The target is the peroxide stress protein YaaA from Pseudomonadota.

Target sequence: MKKRIALVSCVKSKRQHAVAAAEMYTSPLFAGMRRYAERHTDAWYILSAEFGLLRPDTVISPYERTLNTMLKHERAIWAERVKQQLNDVLSAEASVVVLAGKRYRESLIPFLESKQLSVEVPMHGLSFGRQLRWLKEH

Starting binder sequence: HHHHHHHNQQTNREYADAFLEEFEDEVESYLSRHPSPEFRREAEQMIARAKRRLRGGNLETFDEFDREYERIMREFRQFQQ

All structures and binding outcomes here are computed predictions, and none has been measured.

## Variant 1: E22Q

Problem: E22, in the binder's first helix, rests against the target's F128. Rank E22Q against the incumbent, the best design so far and for now the starting one: which is predicted to bind more strongly?

Solution: The variant is predicted to be stronger and becomes the incumbent. Q22 still lies against F128. Glutamine has glutamate's reach without its charge, which probably makes it a better neighbour for an aromatic ring.

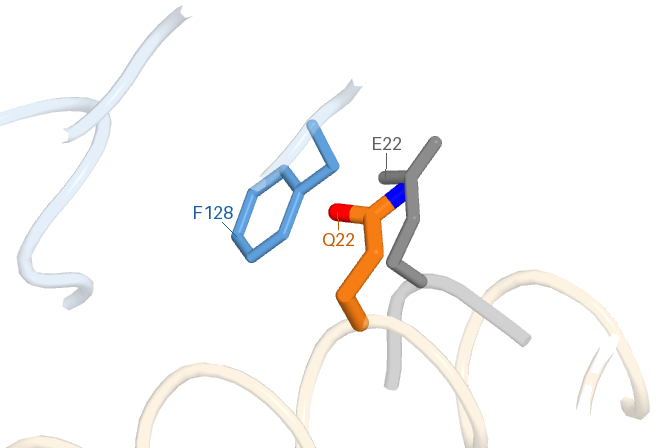
E22Q beside the target's F128, with the old side chain in gray, the new one in orange and target residues in blue. The close-ups each come from a single predicted structure, whose polar contacts are dashed; the description keeps to bonds found in a majority of the models.

## Variant 2: A18G and E21T

Problem: In the binder's first helix, A18 sits against the target's P28, and E21 against its S13. Do A18G and E21T together hurt predicted binding?

Solution: Yes, they hurt it, and both are dropped. G18 leaves P28 and only grazes the target's F128, while T21 finds no lasting partner. Either lost contact could be responsible, and both new residues are also poorer helix formers.

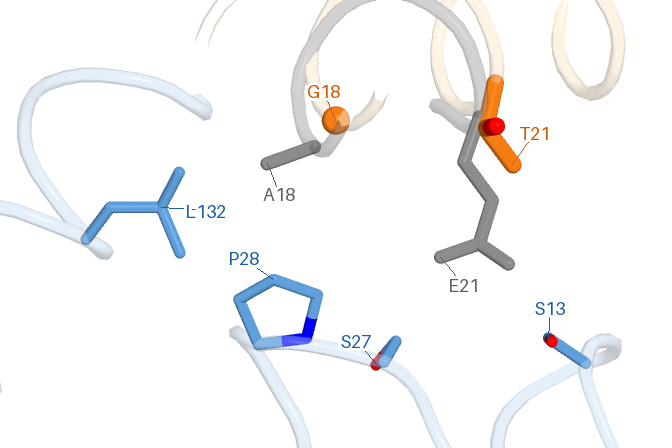
A18G and E21T, shown with the target's S13, S27, P28 and L132.

## Variant 3: D66S

Problem: D66, in the binder's third helix, only brushes the target's G129. What happens to predicted binding in the D66S variant?

Solution: It goes down sharply, so D66 stays. S66 brushes G129 too, and the contacts do not explain the loss. G129 lies near the start of a target helix, where a negative charge is often favourable, so aspartate may contribute electrostatically.

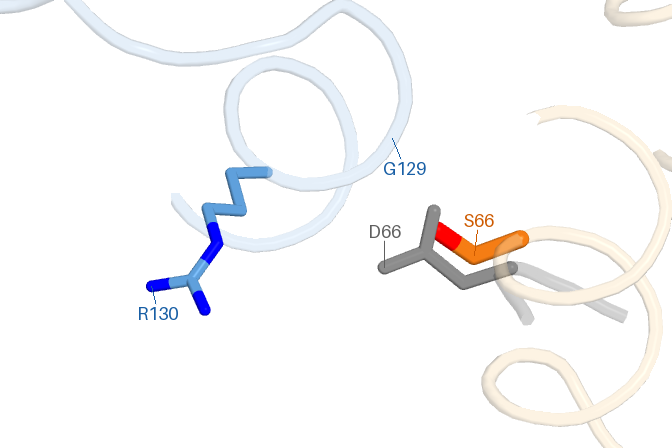
D66S near the target's G129 and R130.

## Variant 4: E28D

Problem: The binder's E28, in the first helix, lightly touches the target's loop residues K12 and T69. Would the E28D variant be expected to bind less well than the incumbent?

Solution: No, comparable binding is predicted, and the incumbent stands. D28 forms a salt bridge with K12, and the binder's D25 gains a hydrogen bond to the target's N68. Such polar contacts compete with water, which may be why they bring no clear gain.

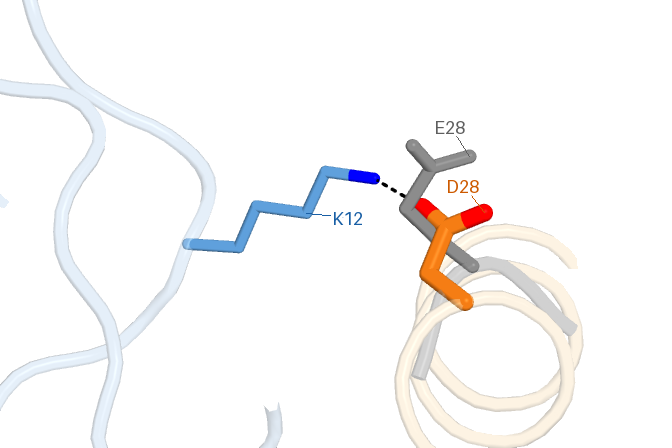
E28D with the target's K12.

## Variant 5: E14L and S32T

Problem: In the binder's first helix, E14 has no consistent target contact, and S32 lies against the target's T69. Does combining E14L and S32T favour predicted binding or disfavour it?

Solution: It favours it, and both replacements enter the incumbent. L14 grazes the target's P28, T32 keeps the contact with T69, and the binder's F19 now also packs against the target's L132. Added nonpolar surface may seat the helix more snugly, but neither replacement can be credited alone.

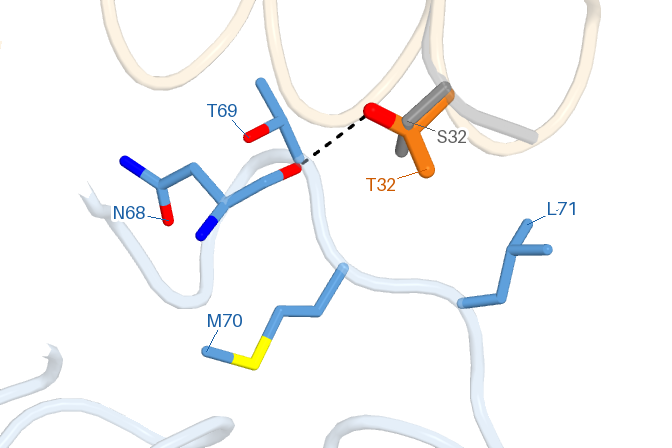
S32T with the target's N68, T69, M70 and L71, the old binder overlaid on the new pose.

## Variant 6: A43L

Problem: A43, in the binder's second helix, makes no regular contact with the target. Is the A43L variant predicted to bind more tightly than the incumbent?

Solution: No, predicted binding is essentially unchanged, and A43 is retained. Leucine does not engage the target either, so its extra bulk presumably adds nothing to the interface.

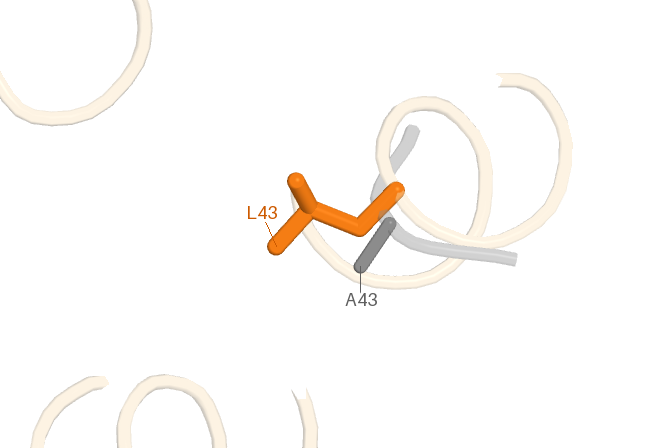
A43L, with no target residue near enough to draw.

## Variant 7: T61S

Problem: T61 lies in the binder loop leading into the third helix, without a stable target contact. Rank T61S against the incumbent: which is predicted to bind more strongly?

Solution: Neither; they look equivalent, and T61 remains. S61 also stays clear of the target. Serine preserves the hydroxyl group, and the lost methyl apparently matters little here.

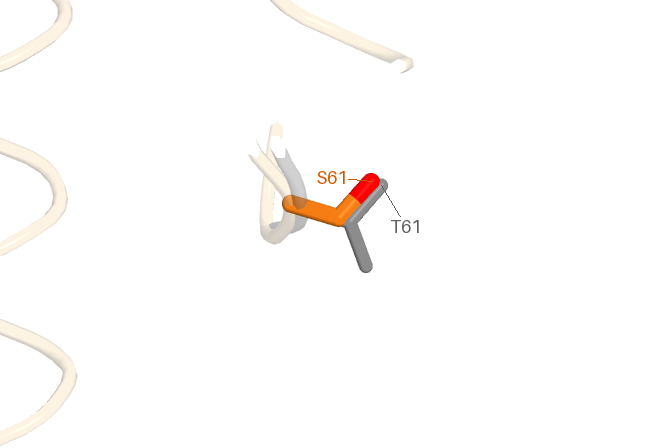
T61S, too far from the target for any of its residues to appear.

## Variant 8: D66T

Problem: The binder's D66 still makes only glancing contact with the target's G129. Does D66T hurt predicted binding?

Solution: Yes, it hurts badly, and the replacement is discarded. T66 makes the same faint contact, so the contacts again offer no explanation. Serine and threonine differ in shape but both lack aspartate's charge, which supports the inference that the carboxylate matters.

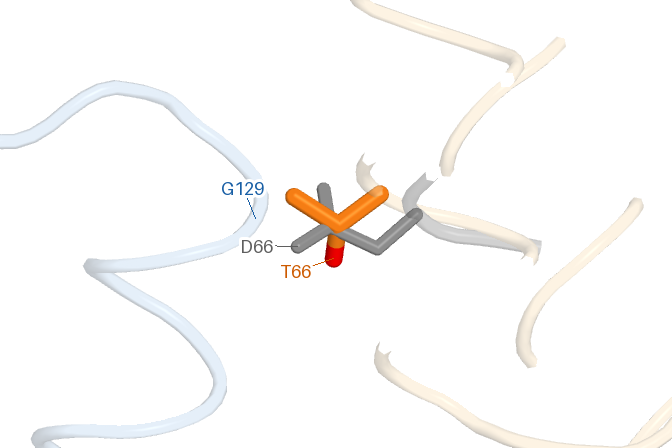
D66T next to the target's G129.

## Variant 9: D63Y

Problem: D63, in the binder's third helix, forms a salt bridge with the target's R133. What happens to predicted binding in the D63Y variant?

Solution: It goes down, so D63 is kept. Y63 only skims R133. An aromatic ring can stack against arginine, but here it seems to give up the charge pair for little in return.

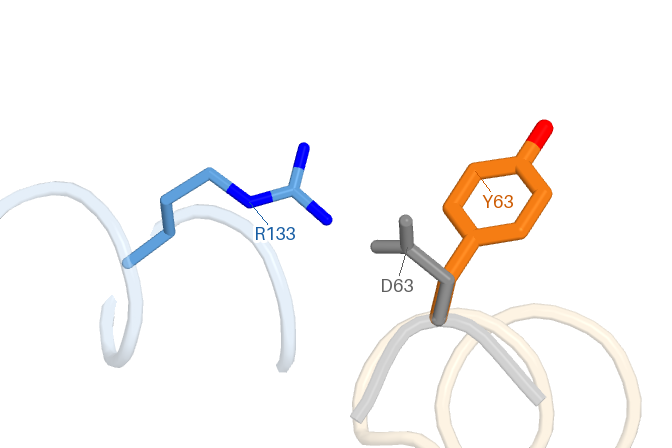
D63Y with the target's R133.

## Variant 10: F19M and F62Y

Problem: F19, in the binder's first helix, packs against the target's F128, G129 and L132. The binder's F62, in the third helix, covers the target's G129, L132 and R133. Would a variant with F19M and F62Y be expected to bind less well than the incumbent?

Solution: Yes, much weaker binding is predicted, and neither is adopted. M19 holds only F128, while Y62 lies against R133 and the target's K136. Elsewhere, the binder's Y15 and D25 pack against the target's L132 and N68 respectively, and the binder's D66 hydrogen-bonds to the target's S127.

Both replaced positions lose G129 and L132. Glycine has no side chain and leaves a flat patch that phenyl rings can cover closely, so uncovering it is a plausible cause. The share of each replacement is unknown.

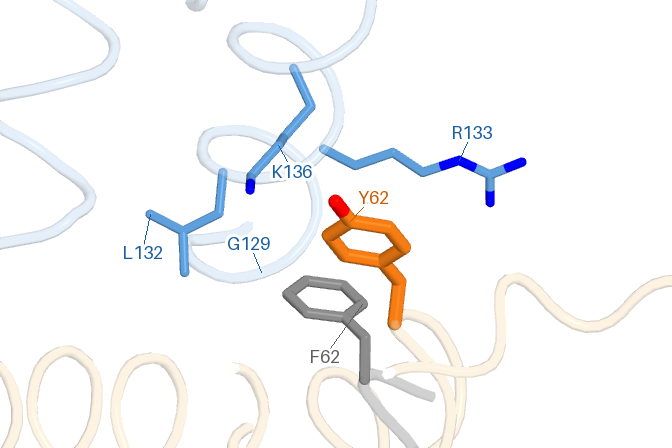
F62Y with the target's G129, L132, R133 and K136.

## Variant 11: H4N and D66S

Problem: H4, in a loop near the binder's N-terminus, has no persistent target contact, and the binder's D66 grazes the target's G129. Does pairing H4N with D66S favour predicted binding or disfavour it?

Solution: It disfavours it, and the incumbent stays. N4 remains off the interface, and S66 still grazes G129. D66S is the likely cause, given its earlier effect alone. The drop is smaller this time, but the incumbent has also changed, so H4N cannot be said to soften it.

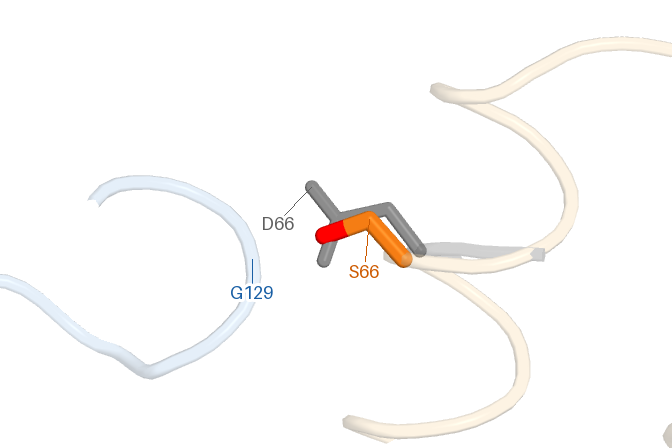
D66S beside the target's G129.

## Variant 12: F19Y and D25E

Problem: In the binder's first helix, F19 lies against the target's F128, G129 and L132, while D25 lightly touches its K12 and N68. Is a variant with F19Y and D25E predicted to bind more tightly than the incumbent?

Solution: No, predicted binding is weaker, and both are set aside. Y19 keeps the same partners, and E25 packs against K12 and hydrogen-bonds to N68. The binder's E21 also gains a hydrogen bond to the target's S13. Nothing in these contacts accounts for the decline. Burying tyrosine's hydroxyl may be costly, though D25E could equally be responsible.

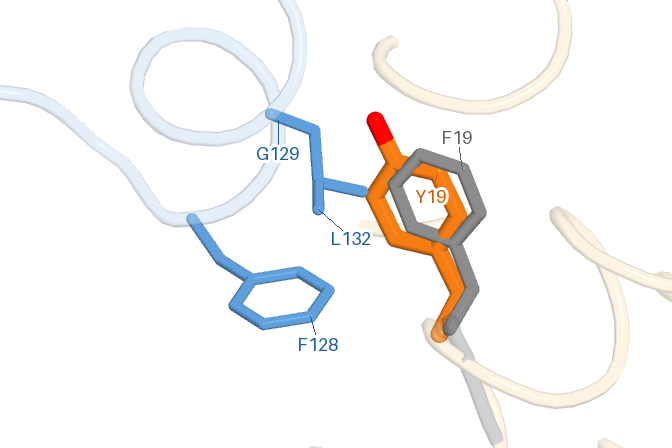
F19Y with the target's F128, G129 and L132.

## Variant 13: R33K

Problem: The binder's R33, in the first helix, sits close to the target's R103, which is also positive. Rank R33K against the incumbent: which is predicted to bind more strongly?

Solution: Neither; the predictions look equivalent, and R33K is not taken up. K33 still places a positive charge near R103, so any repulsion presumably persists.

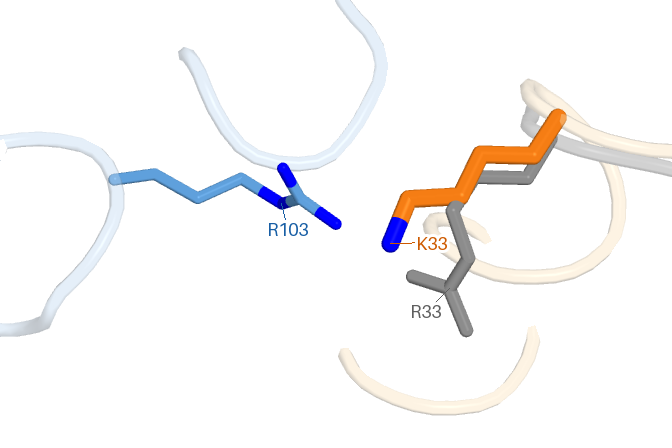
R33K near the target's R103.

## Variant 14: E21D

Problem: The binder's E21 packs against the target's K12 and S13 and hydrogen-bonds to their backbone. Does E21D hurt predicted binding?

Solution: No, it is essentially unchanged, and E21 stays. The shorter D21 loses the hydrogen bonds and only just reaches these loop residues. The bonds appear dispensable, at least while the position remains acidic.

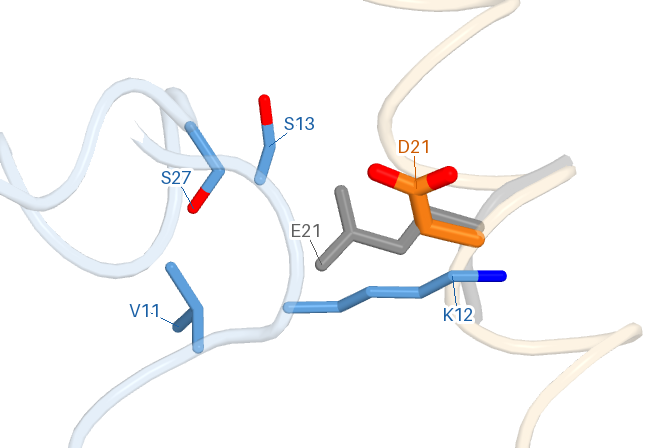
E21D with the target's V11, K12, S13 and S27.

## Variant 15: F19A

Problem: The binder's F19 spans the target's F128, G129 and L132. What happens to predicted binding in the F19A variant?

Solution: It falls steeply, and F19 is retained. A19 keeps F128 but loses G129 and L132. The binder's Y15 packs against L132, while its D66 hydrogen-bonds to the target's S127 and its E70 rests against that serine, yet these contacts do not make up the loss. This lone replacement isolates position 19 and suggests that the ring fills space a methyl group cannot.

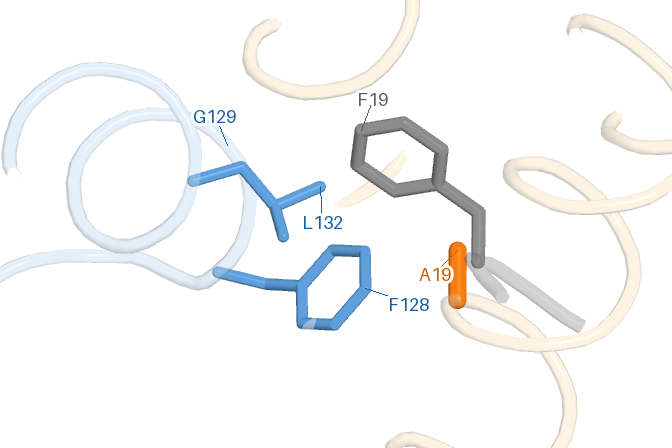
F19A with the target's F128, G129 and L132.

## Variant 16: R33D

Problem: The binder's R33 remains near the like-charged R103 of the target. Would the R33D variant be expected to bind less well than the incumbent?

Solution: No, better binding is predicted, and this variant becomes the incumbent. The like-charge pairing disappears, and D33 lightly touches the target's R75 without forming a salt bridge. Since lysine made no difference, the gain probably comes from removing or reversing the positive charge near these arginines.

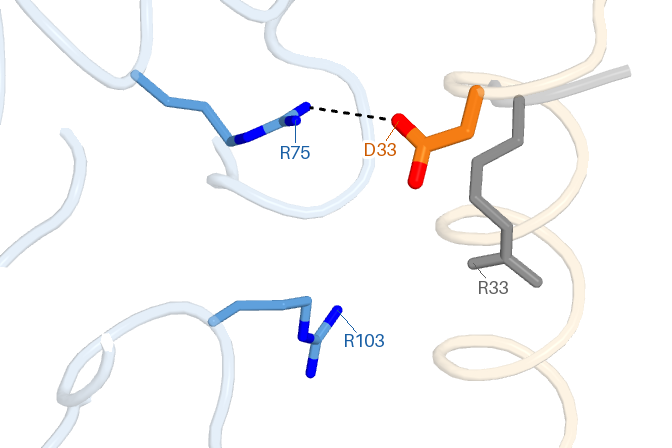
R33D with the target's R75 and R103.

## The final design and what the target wants

The best design overall carries E14L, E22Q, S32T and R33D. It is predicted to bind far better than the starting design, and its interface is modelled with confidence.

Final binder sequence: HHHHHHHNQQTNRLYADAFLEQFEDEVESYLTDHPSPEFRREAEQMIARAKRRLRGGNLETFDEFDREYERIMREFRQFQQ

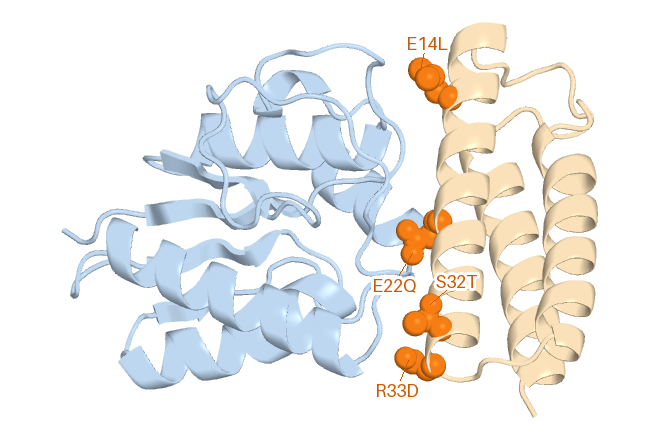
The final complex, with the target in pale blue, the binder in pale orange and side chains that differ from the start as orange spheres.

The predictions favour close nonpolar packing over the target's F128, G129 and L132. The binder's F19 and F62 cover this patch, although only F19 is tested alone. Around them, the binder's A18 meets the target's P28 and F128, and its untested Y69 also lies against F128. Beside that ring, neutral glutamine is preferred to glutamate at binder position 22.

The predictions also favour acidic residues near the target's positive charges: the binder's D63 paired with the target's R133, and its D33 near the target's R75 and R103. Aspartate at binder position 66 matters far more than its faint contact suggests.

Along the target's loops, the binder's E21 hydrogen-bonds to the K12 backbone, D25 to N68, and T32 to the N68 backbone while resting against T69. Either acid serves at binder positions 21 and 28. L14 and T32 are favoured as a pair, and the replacements at positions 43 and 61, off the interface, change little.

The predictions argue against shrinking the binder's F19, giving up the acids at its positions 63 and 66, or leaving a positive charge at its position 33. They also urge caution with tyrosine at binder positions 19 and 62, glycine at 18 and threonine at 21, though each of these is tried only alongside another replacement.